# Mutations in a nanobody designed against VapC32

The target was the ribonuclease VapC32 from *Mycobacterium tuberculosis*.

Target sequence: MILVDTSVWIEHLRAADARLVELLGDDEAGCHPLVIEELALGSIKQRDVVLDLLANLYQFPVVTHDEVLRLVGRRRLWGRGLGAVDANLLGSVALVGGARLWTRDKRLKAACAESGVALAEEVS

Starting nanobody, numbered sequentially along the chain: QLQLVESGGGLVQAGGSMRLSCAASGTSSAIARGWHRQAPGKQRELVAKISTSRIYYDDSVKGRFTISRDNTKNTVYLQMNSLKVEDTAVYYCAAITLANPGKTYWGQGTQVTVSS

Backbone model:
């Protein structure tokens, strides 16, 4: 199961990404409630339909406020330009066995590598 | 490529019932389904749609039409009851996917004719 983050969805919604198309066809693409919230703040064609379809994907668990704060402190995630959603996604992927994170954000990639969170392979 | 095949149309008397079916092939998860209709000389209009969390009906059909789906057959249905002459149209099924979110997929259409 691959957690597809906001950066990947935004680009896919502008122009279909062949790898994401394959993951969707194989039921390997997962989403996250906080990613849906971020996408809902953007300009999306067919907004209500797209948000509803995203909610139909496998949903990664949301990490609690206190668990995120402990993770940020323990892994020294502060002061690196990460957003609150980024920190939650990092914790969420770690809770799901065999899961990987797909992001285009270099800072989130670096945080994943340092935290031992598996990244999805980037192949265009 | 997603393909949609409609069936079930035909001639029916006013007050009668009819069920339309739309089978999808080549689909993935995360698909929204719907029915549209186009009466002679009119624009195509949304009749009903079904997604994970919501069902929508146009006011002109509310209480008379029911949309449903069978995910094991990848098929959506439109049960049309208490049919009126005004329901006469070509009925099209439609789909929107996360794989190609900018595109609406259409079936070929099926004629529904309601006689008085």
């Amino acid at each position: 199961m691959i957690l597809v983050d906001t950066s990947v969805w935004i680009e896919h919604l502008r122009a279909a990404d062949a790898r994401l198309v394959e993951l969707l066809g194989d039921d390997e693409a997962g989403c996250h409630p906080l990613v849906i919230e971020e996408l809902a703040l953007g300009s999306i064609k067919q907004r209500d339909v797209v948000l509803d379809l995203l909610a139909n994907l496998y949903q990664f668990p949301v990490v609690t406020h206190d668990e995120v704060l402990r993770l940020v402190g323990r892994r020294r995630l502060w002061g690196r330009g990460l957003g609150a959603v980024d920190a939650n996604l990092l914790g969420s992927v770690a809770l799901v066995g065999g899961a990987r994170l797909w992001t285009r954000d270099k800072r989130l990639k670096a945080a994943c590598a340092e935290s031992g969170v598996a990244l999805a392979e980037e192949v265009s | 490529q997603l393909q949609l095949v409609e069936s079930g149309g035909g001639l029916v008397q006013a007050g009668g019932s009819m069920r339309l079916s739309c089978a999808a092939s080549g689909t993935s998860s995360a698909i929204a389904r719907g029915w549209h209709r186009q009466a002679p000389g009119k624009q195509r209009e949304l009749v009903a749609k079904i997604s994970t969390s919501r069902i929508y009906y146009d006011d002109s059909v509310k209480g008379r039409f029911t949309i449903s789906r069978d995910n094991t057959k990848n098929t959506v249905y439109l049960q049309m009851n208490s049919l009126k002459v005004e329901d006469t149209a070509v009925y099209y099924c439609a789909a929107i996917t996360l794989a190609n979110p900018g595109k609406t997929y259409w079936g070929q259409g099926t004629q529904v004719t309601v006689s008085s």

All structures and outcomes were computed rather than measured, with each mutation's effect inferred from how a structure prediction model scored the interface.

## The CDR loops around target Leu24, Asp52 and Leu53

Trial 1 changed alanine 32 to methionine in the binder's CDR1 and was predicted to diminish binding. Ala32 had rested against target Leu53, whereas the variant could not be placed reliably on the target. A long side chain may not fit there, and the starting design remained the parent sequence.

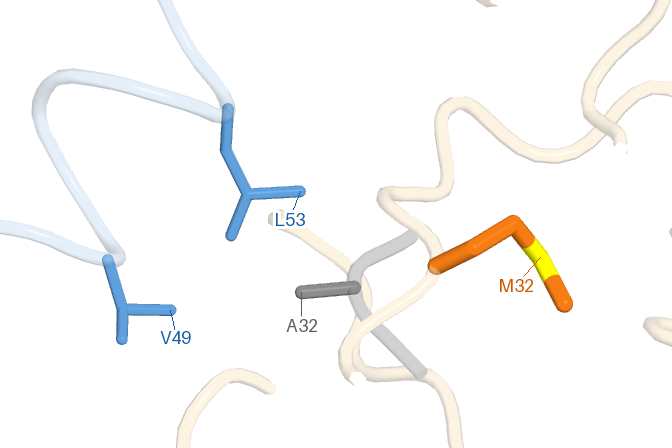
Binder alanine 32 to methionine beside target Val49 and Leu53, with the old side chain in gray, the new one in orange and target residues in blue. These views use one predicted model apiece and draw its polar contacts as dashes; the text follows the consensus of the predictions, so the two can differ.

In trial 2, threonine 52 to serine in CDR2 was predicted to be neutral. Both residues formed a backbone hydrogen bond to target Asp52. Serine gave up packing against target Asn56 but added another hydrogen bond to Asp52, apparently an even exchange. The mutation was not retained.

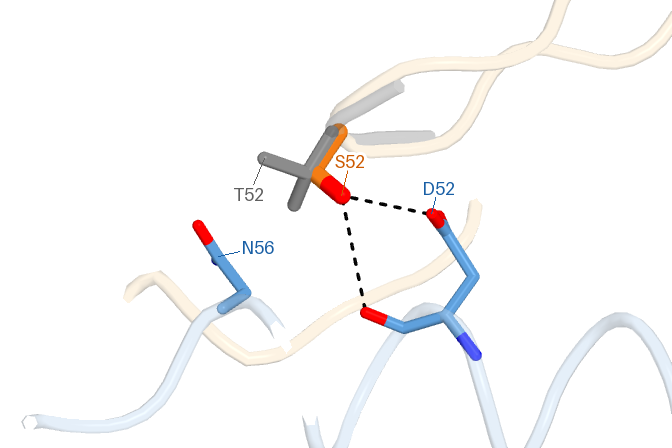
Binder threonine 52 to serine, with target Asp52 and Asn56.

Trial 3 combined serine 28 to isoleucine in CDR1 with isoleucine 96 to phenylalanine and alanine 99 to histidine in CDR3, and was level with the parent sequence by the score. Binder positions 96 and 99 stopped packing against target Val49 and Val21, respectively. The pose shifted, bringing binder Ser29 onto target Val21 and binder Ile31 onto target Leu24 and Leu53, while binder Ala32 and Ser51 lost contacts. Gains and losses seemed to cancel, and the set was dropped.

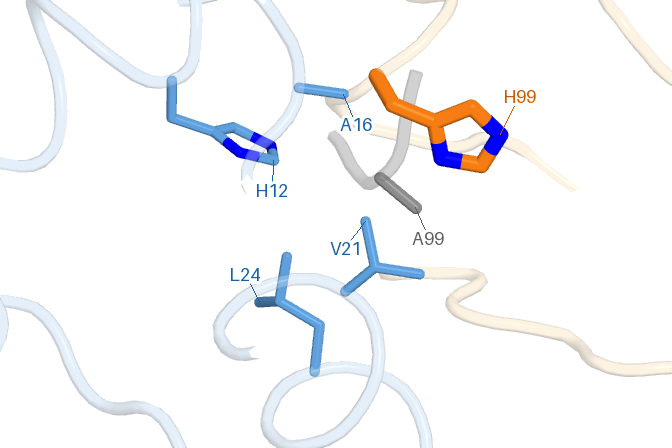
Binder alanine 99 to histidine, with target His12, Ala16, Val21 and Leu24.

Serine 28 to isoleucine, made alone in trial 4, was predicted to be deleterious. The serine had only grazed target Leu24 and Gly25, and the variant had no dependable pose. Such marginal contacts did not explain the decline, or why the same mutation was tolerated in trial 3. Ser28 stayed.

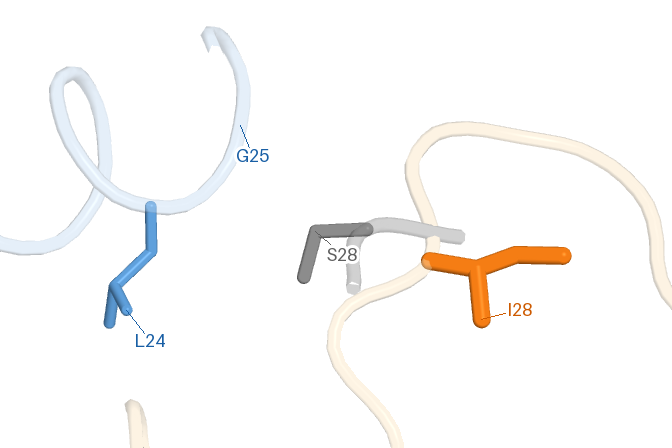
Binder serine 28 to isoleucine near target Leu24 and Gly25, with the variant laid onto the earlier design's pose.

Trial 5 introduced serine 28 to histidine, serine 29 to phenylalanine and threonine 97 to alanine, which together were predicted to be tolerated without benefit. In CDR1, His28 remained peripheral, while Phe29 packed against target Leu24 and Gly25 where serine had merely brushed target Asp27. In CDR3, position 97 lost a faint contact with target Leu53, and binder Pro101 lost its backbone hydrogen bond to target Gln46. These losses may have offset the new packing, and the parent sequence was unchanged.

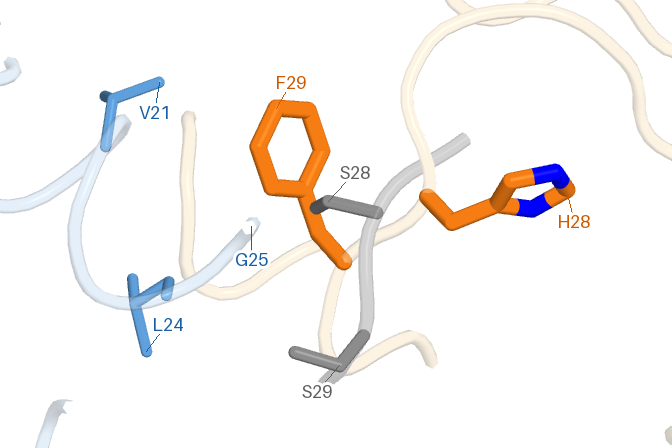
Binder serine 29 to phenylalanine and serine 28 to histidine near target Val21, Leu24 and Gly25, with the old binder laid onto the new pose.

In trial 6, leucine 98 to tryptophan in CDR3 was inferior by the score. Leu98 had nestled against target Leu24, Leu53, Leu54 and Leu57 while its backbone hydrogen-bonded to target His12. The variant yielded no reliable complex, suggesting that the indole ring was too bulky for this leucine cluster, and it was discarded.

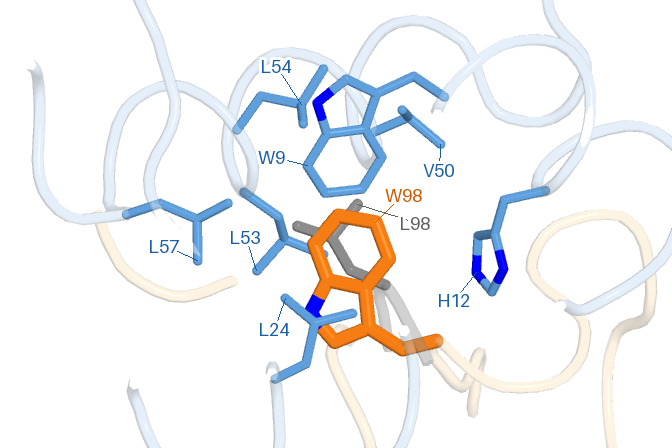
Binder leucine 98 to tryptophan among target residues including His12, Leu24, Leu53, Leu54 and Leu57.

## CDR1 and CDR2 along target Asp48 to Leu57

Trial 7, arginine 54 to leucine in CDR2, was predicted to boost binding. The arginine had made no persistent target contact, whereas leucine packed against target Asp48 and Val49. Binder Lys49 also settled against that valine, although binder Ser51, Ile96 and Pro101 each lost a contact. A compact nonpolar side chain probably covered this part of the helix better than a flexible, charged one. The variant became the parent sequence.

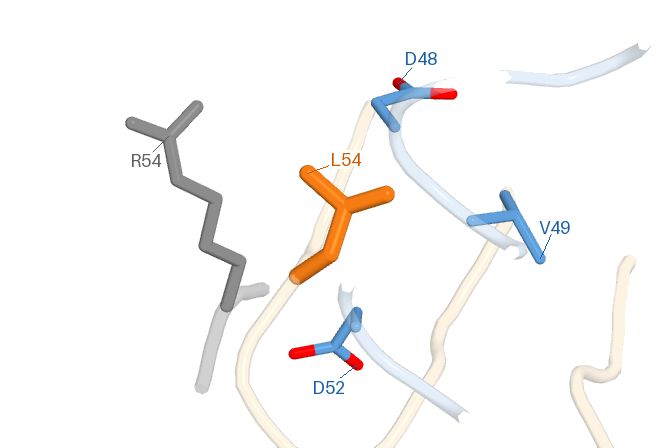
Binder arginine 54 to leucine, with target Asp48, Val49 and Asp52.

Changing the binder's new leucine 54 to phenylalanine in trial 8 was predicted to be damaging. The ring kept the packing against target Asp48 and Val49 and also reached target Asp52, so lost contacts did not account for the result. A flat ring may match this surface less well than the branched leucine, which was kept.

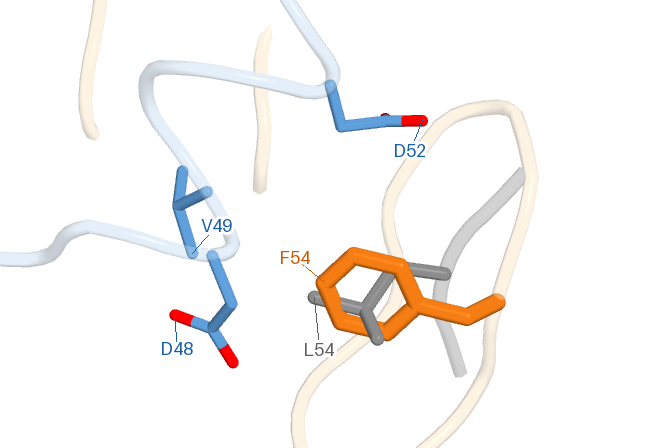
Binder leucine 54 to phenylalanine, with target Asp48, Val49 and Asp52.

In trial 9, alanine 30 to asparagine in CDR1 was predicted to be beneficial. Alanine had lightly touched target Leu53 and Leu57, and asparagine added only a glancing contact with target Leu24. No new hydrogen bond appeared, leaving the gain largely unexplained. Asn30 was carried forward.

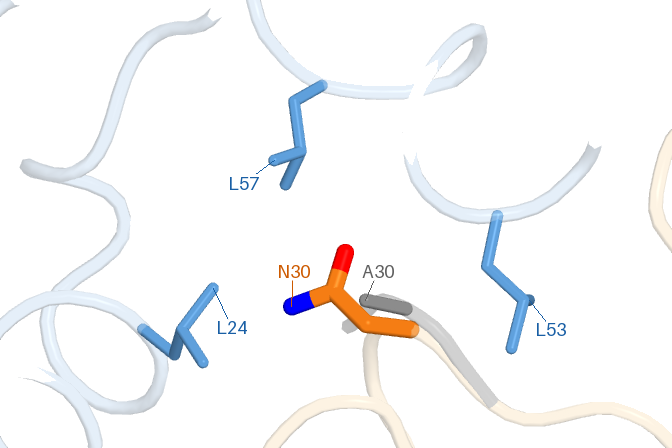
Binder alanine 30 to asparagine, with target Leu24, Leu53 and Leu57.

Trial 10 changed the neighboring isoleucine 31 to tyrosine and was predicted to diminish binding sharply. Both side chains only skimmed target Leu53, and binder Thr52 even gained a hydrogen bond to target Asn56. The contacts thus offered no explanation, although the larger residue might have disturbed the shape of CDR1. Ile31 was retained.

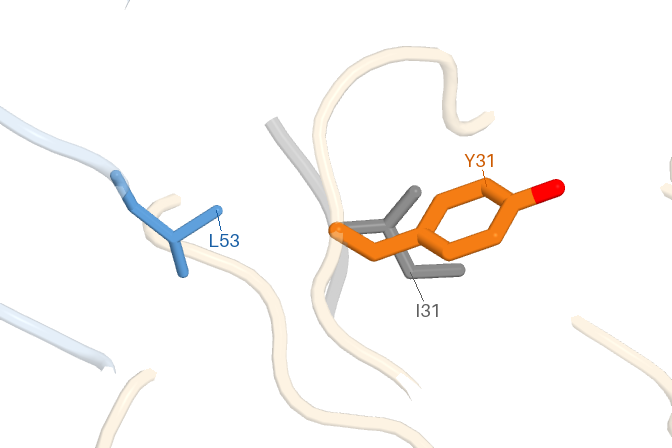
Binder isoleucine 31 to tyrosine, with target Leu53.

Serine 53 to arginine in CDR2, the mutation in trial 11, was superior by the score. Serine had hydrogen-bonded to target Asp52 through both backbone and side chain. Arginine kept the backbone bond, formed a salt bridge with Asp52, packed against it and target Ala55, and hydrogen-bonded to the Asp52 backbone and target Asn56. Binder Asn30 and Thr52 also gained hydrogen bonds to Asn56, and Asn30 bonded to the backbone of target Leu53. This wider polar network plausibly produced the gain, and Arg53 joined the parent sequence.

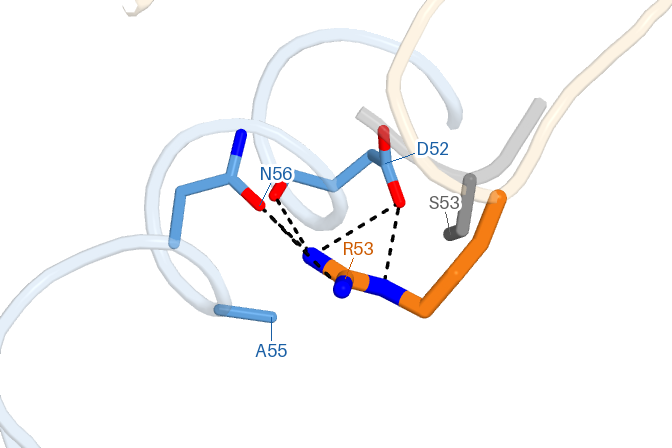
Binder serine 53 to arginine, with target Asp52, Ala55 and Asn56.

## The target's leucine cluster and its polar rim

In trial 12, leucine 98 to tyrosine was predicted to be severely deleterious. The leucine had still occupied the target's leucine cluster beside His12, but the model could not settle on a pose for the variant. As with tryptophan, a rigid aromatic ring probably fitted poorly, and burying a hydroxyl may have added to the cost. The mutation was rejected.

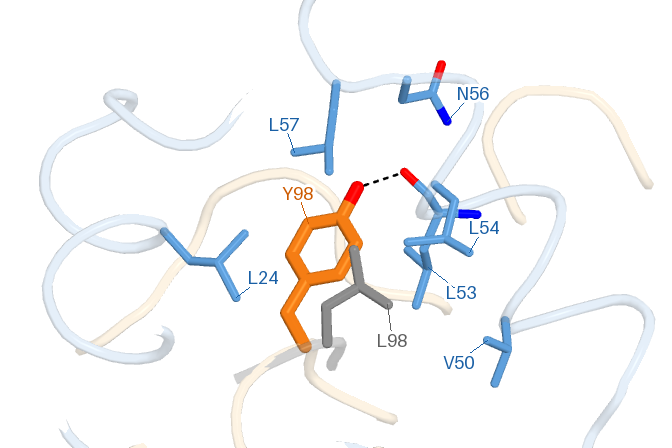
Binder leucine 98 to tyrosine among target residues including Leu24, Leu53, Leu54 and Leu57.

Trial 13 repeated threonine 52 to serine on the current parent sequence and was predicted to be damaging. Serine preserved threonine's contacts with target Asp52 and Asn56. However, binder Arg53 lost its packing against Asp52 and its bond to that residue's backbone, and binder Ala32 no longer packed against target Val49. A mutation that was neutral in trial 2 now appeared to unsettle its neighbors, and it was not kept.

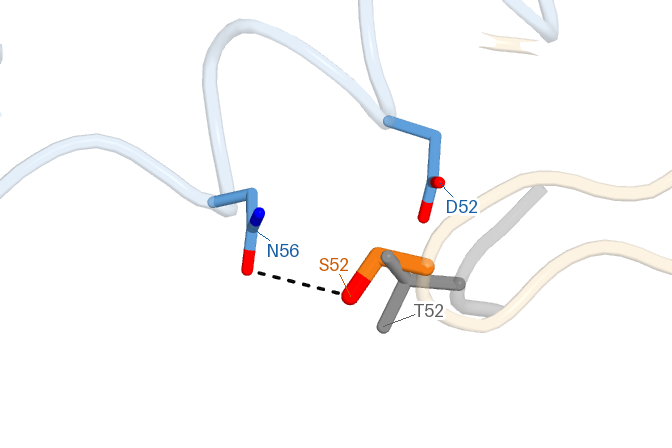
Binder threonine 52 to serine beside target Asp52 and Asn56.

Trial 14 combined alanine 32 to glycine, threonine 52 to alanine and glycine 102 to asparagine, one in each CDR, and was predicted to be advantageous. Gly32 only grazed target Val49 and Leu53, where alanine had packed. Ala52 lost the hydrogen bond to target Asn56 but kept the packing there and the backbone bond to target Asp52. Asn102 hydrogen-bonded to the backbone of target Leu13, whereas glycine had made no lasting contact.

Elsewhere, binder Leu54 gained packing against target Asp52, while binder Arg53 lost some contacts. The new CDR3 bond and the smaller side chains may have seated the loops better, but no single mutation could be credited. All three were carried forward.

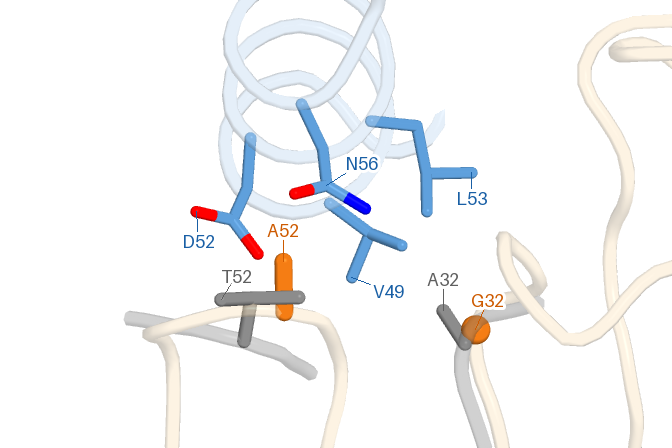
Binder threonine 52 to alanine and alanine 32 to glycine, with target Val49, Asp52, Leu53 and Asn56.

In trial 15, isoleucine 31 to threonine, glycine 32 to leucine and arginine 53 to histidine gave a design far inferior by the score. Thr31, like isoleucine, scarcely touched target Leu53, and His53 packed against target Asp52 without arginine's backbone hydrogen bond. Leu32 lay against target Val49, but binder Lys49 and Leu54 both lost their packing there, and the lysine lost its salt bridge with target Asp48. Bulk at position 32 may have displaced CDR2, although the effects were not separable. None of the mutations was adopted.

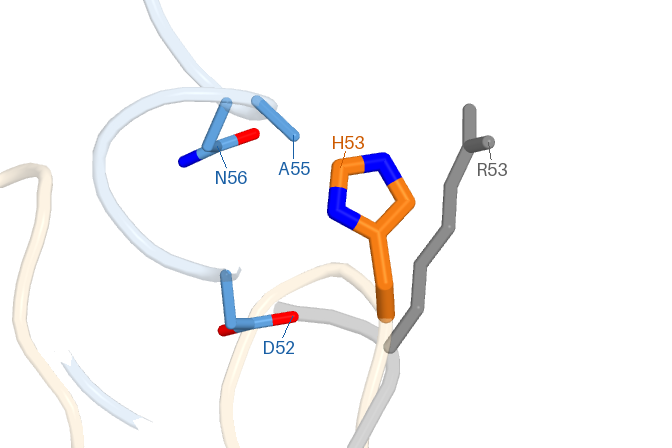
Binder arginine 53 to histidine, with target Asp52, Ala55 and Asn56.

Trial 16 changed asparagine 30 to histidine, isoleucine 96 to valine and asparagine 102 to phenylalanine, and was predicted to diminish binding greatly. Position 30 traded its hydrogen bonds with target Leu53 and Asn56 for one with target Asp27 and packing against Leu57. Position 96 moved from target Gln46 to Val49 and Leu53. Phe102 packed against target Leu13, Lys45 and Gln46 but lacked asparagine's hydrogen bond. CDR2 also lost the salt bridge to target Asp48 and a backbone bond to target Asp52. The added packing apparently could not replace these polar contacts, and the parent sequence stood.

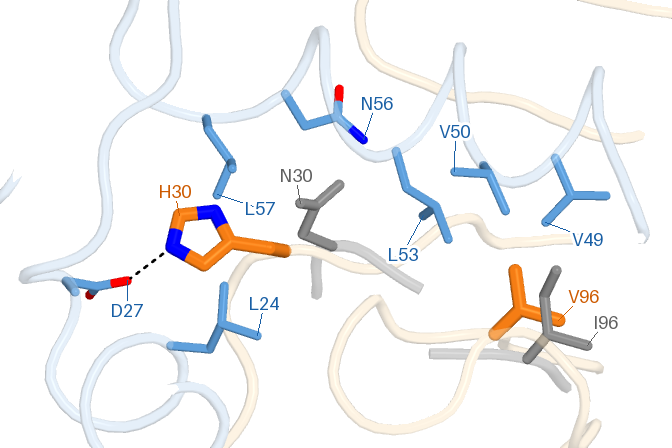
Binder asparagine 30 to histidine and isoleucine 96 to valine, with target residues including Asp27, Val49, Leu53, Asn56 and Leu57.

In trial 17, leucine 98 to isoleucine was predicted to be deleterious. Isoleucine kept the backbone bond to target His12 and most of the packing, but reached target Trp9 instead of Leu57. Binder Asn102 gained a hydrogen bond to the backbone of target Arg14. The decline despite these contacts suggested that the cluster was sensitive even to side-chain branching, and Leu98 was retained.

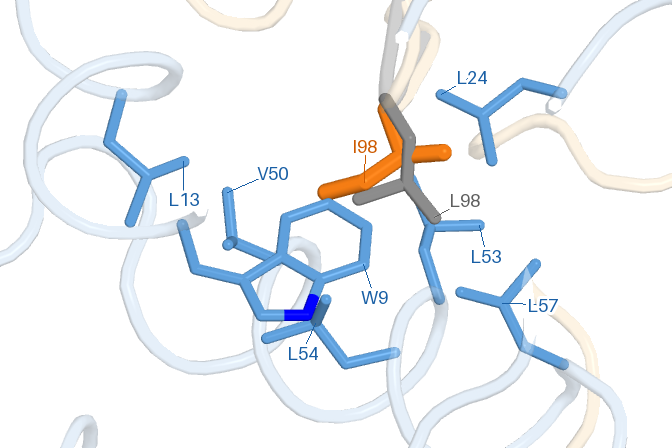
Binder leucine 98 to isoleucine among target residues including Trp9, Leu24, Leu53, Leu54 and Leu57.

## The interface as a whole

The best design came from trial 14. It was far superior to the start by the score, and its interface was predicted with confidence. It carried alanine 30 to asparagine, alanine 32 to glycine, threonine 52 to alanine, serine 53 to arginine, arginine 54 to leucine and glycine 102 to asparagine.

Final nanobody: QLQLVESGGGLVQAGGSMRLSCAASGTSSNIGRGWHRQAPGKQRELVAKISARLIYYDDSVKGRFTISRDNTKNTVYLQMNSLKVEDTAVYYCAAITLANPNKTYWGQGTQVTVSS

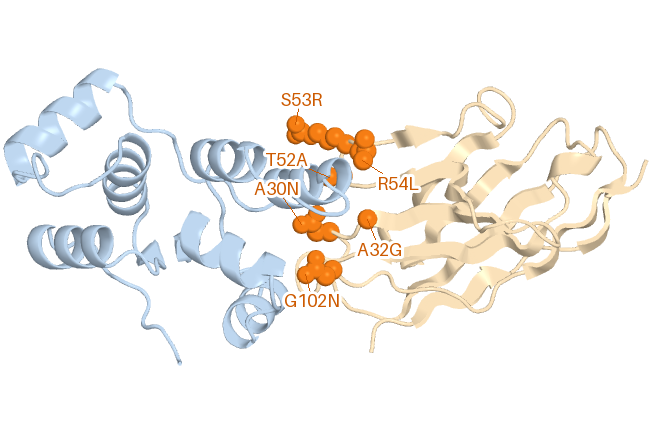
The final complex, with the target in pale blue, the binder in pale orange and side chains that differ from the start as orange spheres.

The predictions favored a hydrophobic anchor bordered by polar contacts. Leucine was preferred at binder position 98, against target Leu24, Leu53, Leu54 and Leu57. Nearby, the backbones of binder Leu98 and Ala99 bonded to target His12, and binder Pro101 packed against target His12 and Leu13.

Along the target helix bearing Asp48, Val49 and Asp52, the favored CDR2 offered leucine at 54, arginine at 53, a salt bridge from Lys49, and hydrogen bonds from Ser51 and the backbones of positions 52 and 53. Arg53 kept only its backbone bond in the final model, so its salt bridge may be dispensable. Asparagines at binder positions 30 and 102 supplied hydrogen bonds to the target backbone, although Asn102, Gly32 and Ala52 were favored only as a group.

The predictions argued against aromatic residues or isoleucine at binder position 98, phenylalanine at 54, tyrosine at 31, large side chains at 32, and extra packing gained at the expense of CDR2's polar contacts with target Asp48 and Asp52.